The target is a response regulator from Catellatospora, possibly a single domain of it.

Target sequence: MPDRSPLRILLVEDDAGDALLVADALDTFGLAESIFHVEDGDQALTFLQDASSPRPDLVLLDLNLPRVSGHTVLSAVKNDQRLSTIPVVVFSTSSNPDDVQASYGSHANAYVVKPQDIDGYDEVIGAIYRFFDEIALRSPAPAA

Starting binder sequence: RLDIEIYFFAPKGLTPEEQADQAELYADAFEELVRRSTTFSPALREGLLEAAEQSRAFVAELRQ

Structure prediction before any mutation:
Amino acid sequence: MPDRSPLRILLVEDDAGDALLVADALDTFGLAESIFHVEDGDQALTFLQDASSPRPDLVLLDLNLPRVSGHTVLSAVKNDQRLSTIPVVVFSTSSNPDDVQASYGSHANAYVVKPQDIDGYDEVIGAIYRFFDEIALRSPAPAA
Amino acid sequence: RLDIEIYFFAPKGLTPEEQADQAELYADAFEELVRRSTTFSPALREGLLEAAEQSRAFVAELRQ
Repeated sequence: MPDRSPLRILLVEDDAGDALLVADALDTFGLAESIFHVEDGDQALTFLQDASSPRPDLVLLDLNLPRVSGHTVLSAVKNDQRLSTIPVVVFSTSSNPDDVQASYGSHANAYVVKPQDIDGYDEVIGAIYRFFDEIALRSPAPAA
Repeated sequence: RLDIEIYFFAPKGLTPEEQADQAELYADAFEELVRRSTTFSPALREGLLEAAEQSRAFVAELRQ
């Protein structure tokens, strides 16, 4: 097990069941205190723009959000110089290539199709975490 | 049923050459994760390898 700090993850998901599945999948990595959950786009933007909030290392974003869409959140993050370097992974039920392309055009860093069962959820979320923790973000944790 | 679909995209602001280099690095990384793990299901292995193949196809497209 690496001795670096766990990644801080902002989960933007309005469905309490899906949010629980994501949190449970990440629990195997000891991340319970590193996951921050918001339920809509306004909360996500408030969290990201609040200097007193922890800066996430990764955003998991459902596009289907009430009131403020996930597309609006994605665009706001990627057009803000302070936030644009935070990877945003879209996590969606759709496997439609047009939806994948739209997320690419909005500068998402990854698009992941939600699996239909709990075992798939655990595996996909675990693989995403390991990819970013071990390879894509390979920066050492801040000297703390 | 346990089809796992993952797509990775280059960060905003990279040149096409930089995008190709990063996509190739990610493809290598997906294959390495599959090689290291003894616990990945067949569905996850296939999903990661498909992501690697798509990343390499993207590299080939950019480098034409």

No experiment stands behind these structures or binding outcomes; all are computed predictions.

With L44M in its second helix, the binder's predicted affinity held about steady. Neither version had a reliable pose, so no contacts could be compared, and the starting sequence remained the working design.

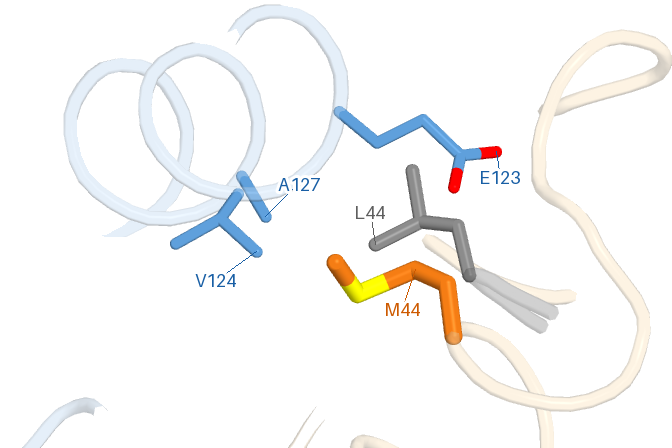
L44M near target Glu123, Val124 and Ala127, with the old side chain gray, the new one orange and target residues blue. Dashes in these pictures mark polar contacts in a single prediction; the text goes by what most predictions agree on, which may be fewer bonds.

Following F8L+L33F, the modelled complex was about equally stable. The binder lost an aromatic ring in its first strand and gained one in its first helix, but its placement stayed uncertain. Neither substitution was kept.

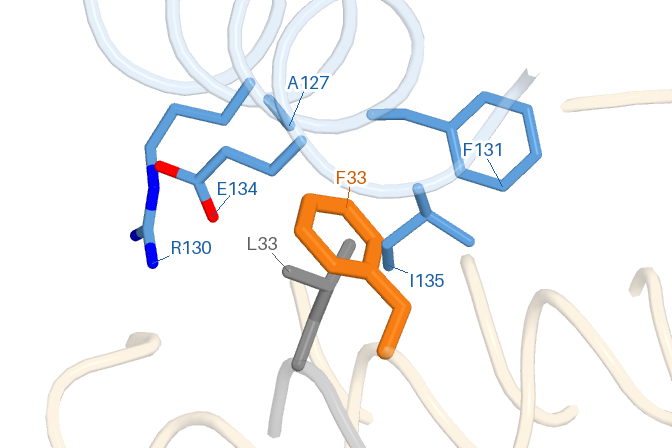
L33F near target Arg130, Phe131 and Glu134.

In the presence of E5W+L44A, predicted binding appeared diminished. The first strand gained bulk and the second helix lost some, but without a trustworthy pose the cause was unclear. The variant was dropped.

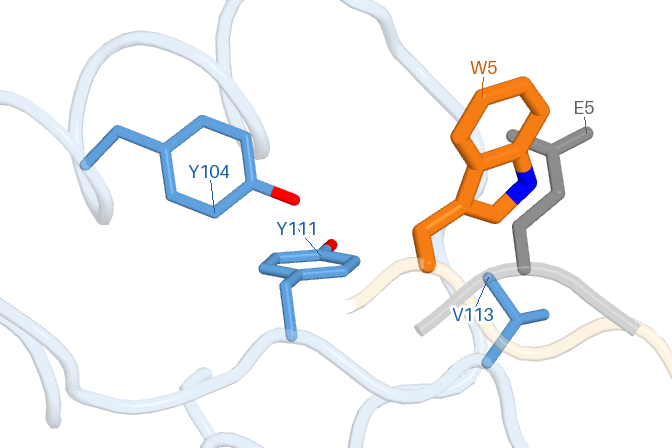
E5W near target Tyr104, Tyr111 and Val113, with the old binder laid onto the new pose.

When the binder carried R1Q, its expected affinity hardly moved. A pose could now be read, but the binder's terminal Gln1 made no lasting contact with the target. The working design was unchanged.

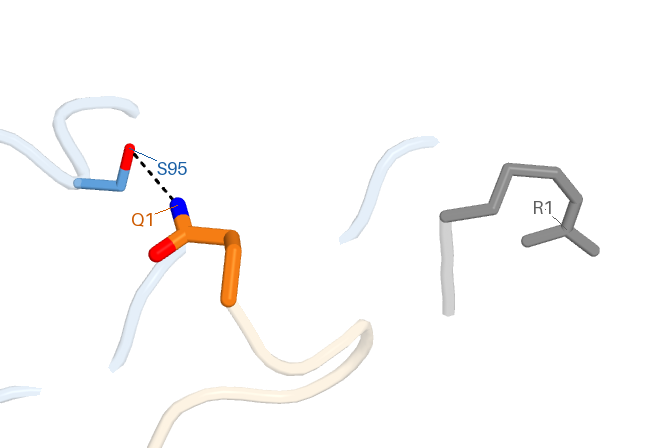
R1Q near target Ser95, with the old binder laid onto the new pose.

Following A51E, the computed complex was far more stable, and this variant became the working design. It had a defined pose, yet Glu51, in the binder's second helix, did not consistently touch the target. The benefit was presumably indirect, perhaps through the binder's own fold.

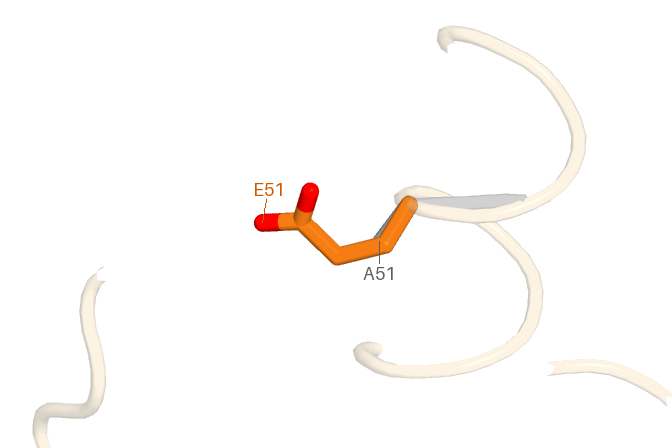
A51E, with the old binder laid onto the new pose and no target residue close enough to draw.

In the presence of I6R+K12R, predicted binding appeared greatly diminished, and the variant was rejected. The binder's Ile6 had rested against target Val112 and Val124, and its loop residue Lys12 against target Tyr104 and His107; afterwards no dependable pose remained. A charge forced between valines seemed the likelier culprit, though neither substitution was tested alone.

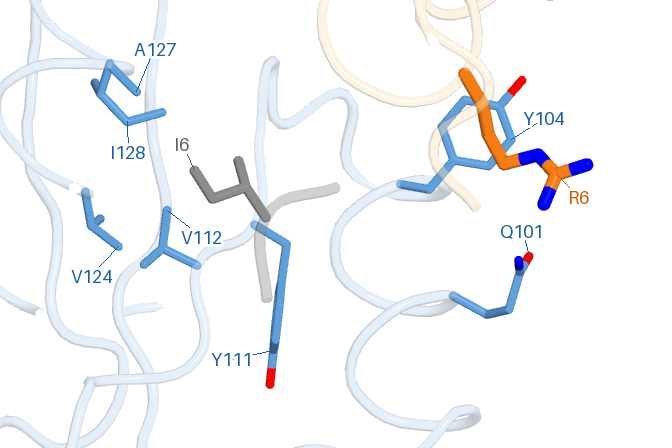
I6R near target Val112 and Val124, with the variant laid onto the earlier pose.

When the binder carried D28R, its predicted affinity fell, so Asp28 stayed. This first-helix residue had formed a salt bridge with target Arg138. Arginine still lay against Arg138 but set like charges together, a plausible cause of the decline. The binder's Ala29 also lost contact with target Glu134.

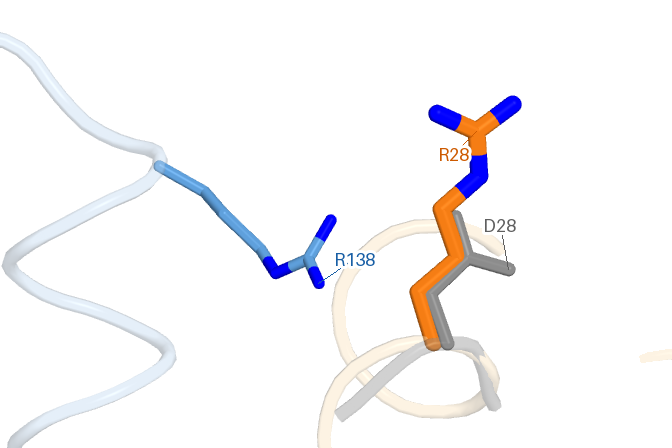
D28R beside target Arg138.

Following A10I+R36E, the modelled complex was more stable, and both substitutions entered the working design. The binder's loop position 10 only grazed target Tyr104, before and after. Its helical position 36 exchanged a salt bridge with target Glu134 for a like-charge approach, and its Asp28 lost the bridge to target Arg138. These contacts did not explain the gain.

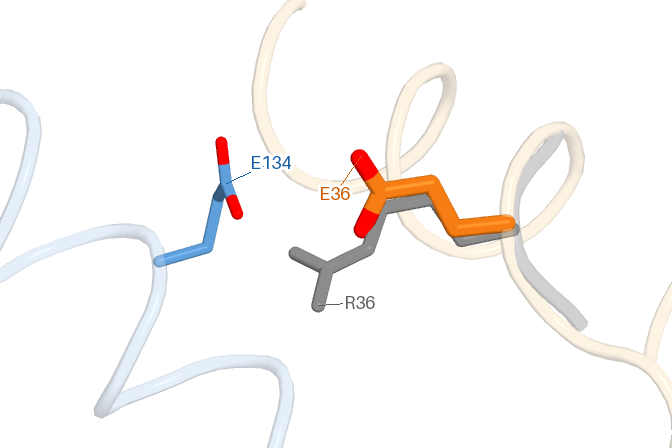
R36E beside target Glu134.

In the presence of Y26F+F40L, computed binding appeared diminished, and the pair was discarded. In the binder's first helix, Phe26 kept tyrosine's contacts with target Phe131 and Ile135. Its loop residue Phe40, however, had covered target Gly126 and Ala127, whereas leucine merely brushed target Glu123. Small residues leave room for a broad ring, so losing that ring probably mattered more, although neighboring contacts also shifted and binder Asp28 regained its salt bridge.

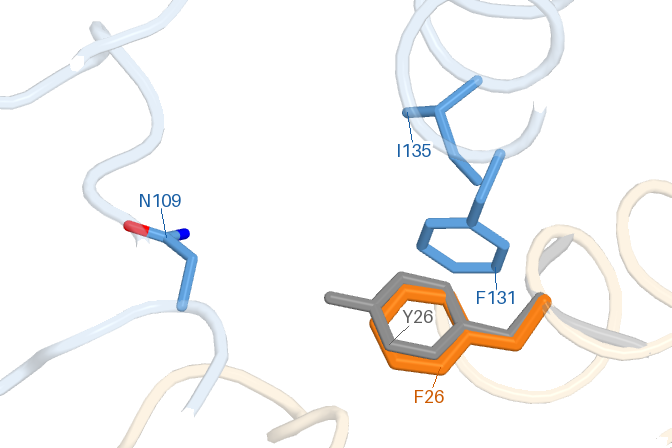
Y26F near target Phe131 and Ile135.

When the binder carried E5Y+I6R, its expected affinity fell sharply, and the variant was dropped. Binder Glu5 had lain against target Val113, their backbones hydrogen bonded, while binder Ile6 met target Val112 and Val124. No reliable pose survived. This repeat of the earlier result with I6R strengthened the suspicion that position 6 needed a nonpolar side chain.

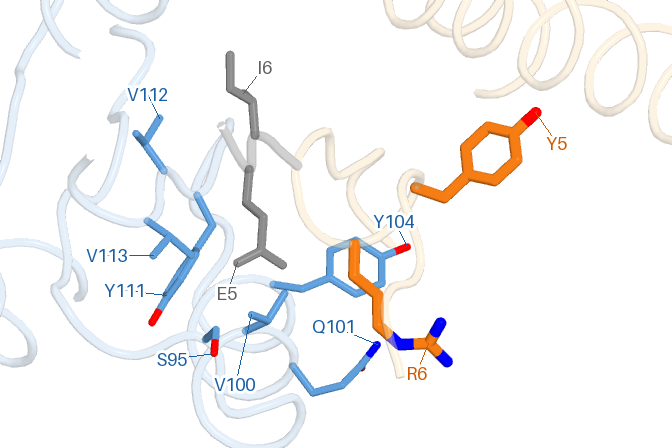
E5Y+I6R near target Tyr111, Val112 and Val113, with the variant laid onto the earlier pose.

Following E5D+L44K, the predicted complex was much less stable, and neither substitution was kept. The binder had used Glu5 to pair with target Val113 and Leu44 to touch target Glu123, but now could not be placed with confidence. Aspartate suits strands poorly, and lysine put a charge where a hydrophobic side chain had packed; either could have been responsible.

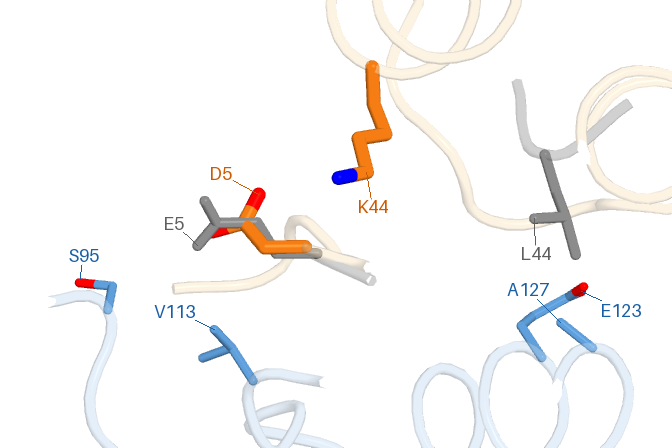
E5D+L44K near target Val113, Glu123 and Ala127.

In the presence of Y26N, modelled binding appeared essentially unaffected, and the working design stood. The binder's Asn26 still reached target Phe131, although both it and binder Leu25 lost target Ile135. Position 26 apparently did not require an aromatic ring.

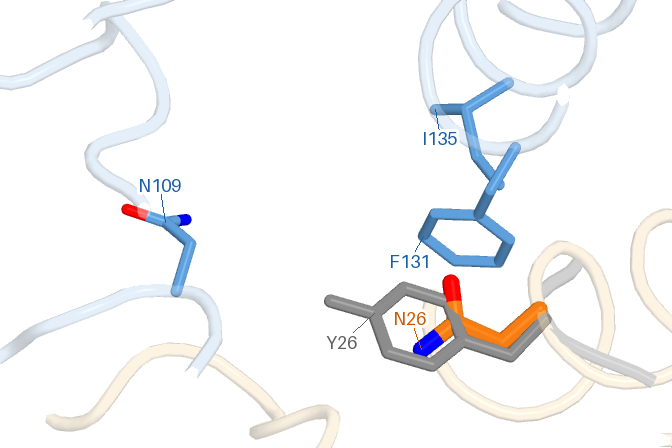
Y26N near target Phe131 and Ile135.

When the binder carried F9Y+L25N, its predicted affinity dropped steeply, and the pair was rejected. Binder Phe9, just past the first strand, had nestled among target Val100, Tyr104 and Ala108 through Tyr111. Tyrosine kept most of this, but traded packing against Val100 for a hydrogen bond to its backbone. Binder Asn25 gave up leucine's contacts with target Ile135 and Arg138, and packing by binder Leu33 and Phe40 thinned. A new salt bridge from binder Glu36 to target Arg130 evidently did not compensate.

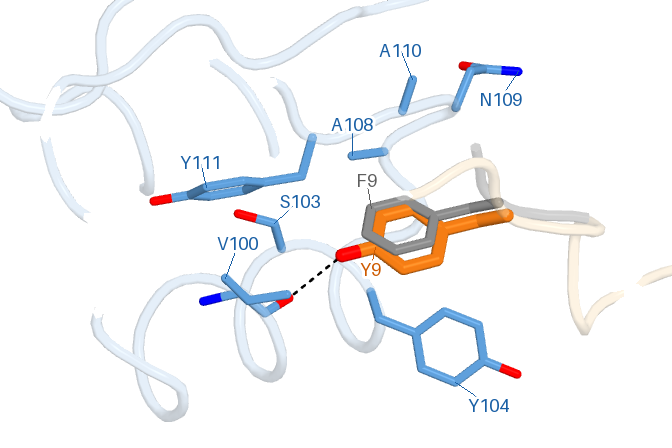
F9Y among target Val100, Tyr104, Asn109 and Tyr111.

Following L44M+G47F, the computed complex was more stable, and this became the working design. Where binder Leu44 had touched only target Glu123, the longer, flexible methionine also reached Val124 and Ala127. Binder Phe40 gained target Glu123, while binder Ile4 lost target Val124. Position 47 made no persistent target contact, but phenylalanine might have steadied the binder's second helix better than glycine. L44M alone had been neutral in the starting sequence, so neither substitution could take sole credit.

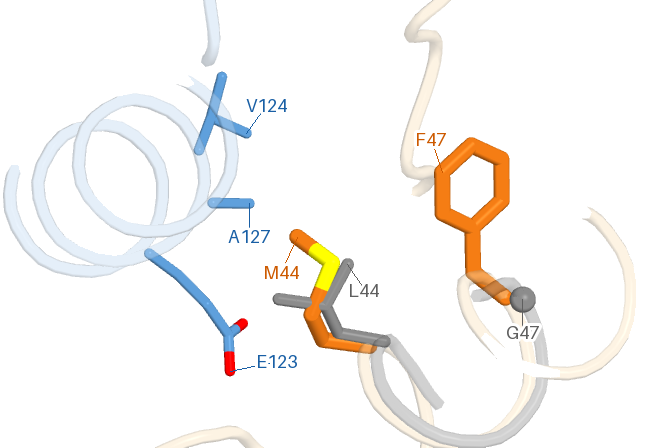
L44M+G47F with target Glu123, Val124 and Ala127.

In the presence of M44Y, predicted binding appeared greatly diminished, so methionine stayed. The binder's Tyr44 retained only target Ala127. Binder Phe40 lost target Glu123 and Gly126, and binder Ser41 lost its backbone hydrogen bond to Glu123. The rigid ring probably fitted poorly and displaced the neighboring loop.

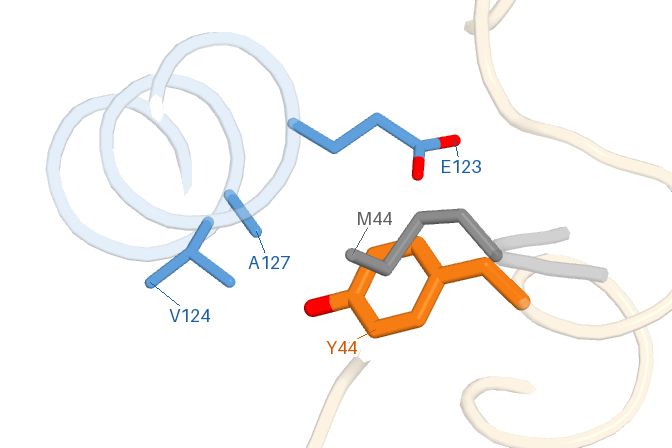
M44Y near target Glu123, Val124 and Ala127.

When the binder carried E32N, its expected affinity held roughly steady, and the substitution was not adopted. In the binder's first helix, asparagine replaced a like-charge encounter with target Glu134 by a hydrogen bond, while still lying against it. The original repulsion may have cost little, as is common where water screens charges.

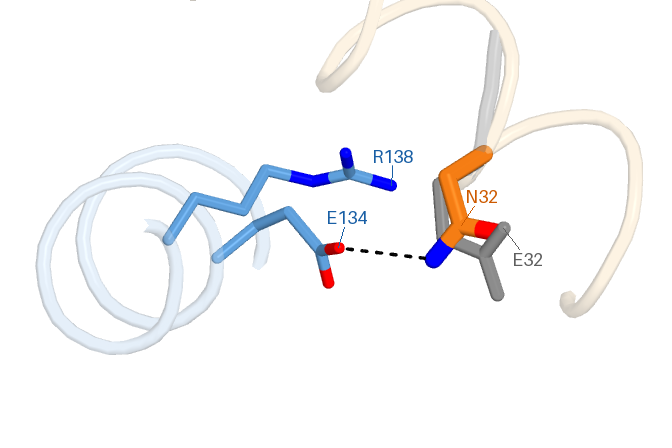
E32N near target Glu134 and Arg138.

Following E5M+F9Y, the modelled complex was far less stable, and the variant was dropped. Binder Met5 preserved the pairing with target Val113 and added contact with Ser95. Binder Tyr9 again hydrogen bonded to the backbone of target Val100, and binder Leu25, Leu33 and Phe40 each lost some packing. The recurring pattern suggested that the added hydroxyl shifted the binder, although F9Y was never isolated.

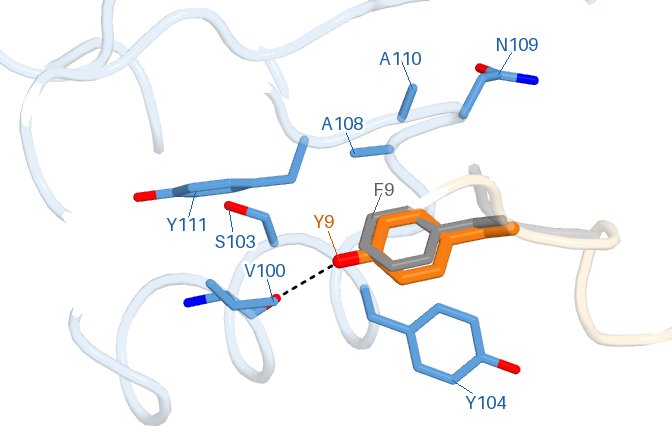
F9Y among target Val100, Tyr104, Ala108 and Tyr111.

In the presence of F30E+F40D, computed binding appeared much diminished, and both were rejected. Binder Glu30 still met target Phe131, but put a charge against its ring. Binder Asp40 formed a salt bridge with target Arg130 while abandoning Glu123, Gly126 and Ala127, and binder Ser41 lost a hydrogen bond to target Glu123. The ion pair seemed a poor exchange for aromatic packing.

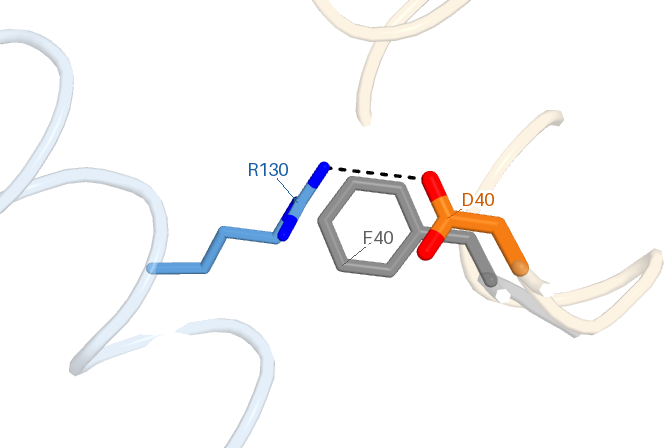
F40D beside target Arg130, with the old binder laid onto the new pose.

When the binder carried F9I+F30L, its predicted affinity fell sharply, and the working design was retained. Binder Ile9 kept the backbone hydrogen bond to target Asn109 but no longer reached Val100 or Tyr111. Binder Leu30 still touched target Phe131, while binder Phe8 lost target Ile128. The smaller side chains probably filled the interface less completely.

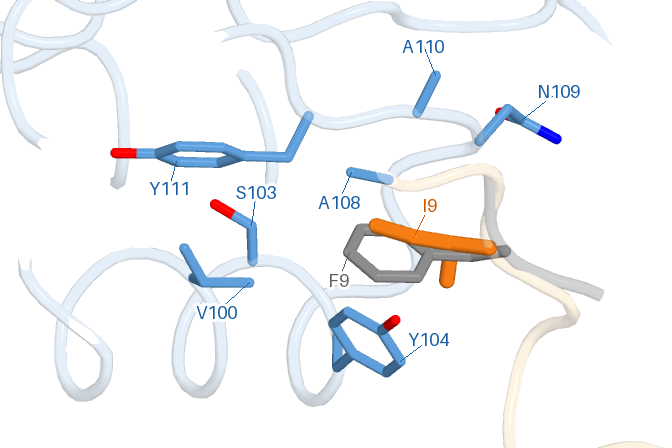
F9I among target Val100, Tyr104, Asn109 and Tyr111.

The best design overall carried A10I+R36E+L44M+G47F+A51E. It was predicted to bind far better than the starting sequence, with a confidently modelled interface.

Final binder sequence: RLDIEIYFFIPKGLTPEEQADQAELYADAFEELVRESTTFSPAMREFLLEEAEQSRAFVAELRQ

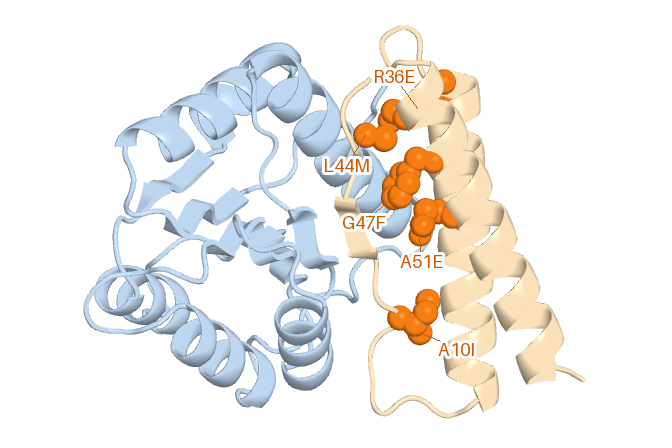
The final complex, with the target pale blue, the binder pale orange and side chains differing from the start as orange spheres.

The predictions favored a binder that paired its backbone with the target's, through binder Glu5, Tyr7 and Phe9 against target Val113, Tyr111 and Asn109. Hydrophobic side chains accompanied this pairing: binder Ile6 on target Val112 and Val124, Phe8 on target Ile128 and Phe131, and Phe9 between target Val100 and Tyr104. Variants with arginine at binder position 6, or tyrosine or isoleucine at 9, fared badly, though always alongside another substitution.

Around target Phe131 and Ile135, the models favored largely nonpolar packing from binder Leu25, Ala29, Phe30 and Leu33, while positions 26 and 32 tolerated asparagine. Over target Glu123 to Ala127, they favored phenylalanine at binder position 40, hydrogen bonding from Ser41, and flexible methionine rather than tyrosine at 44. Binder Glu51 helped without touching the target. The predictions argued against arginine at binder position 28, beside target Arg138, and against giving up hydrophobic packing for a new salt bridge.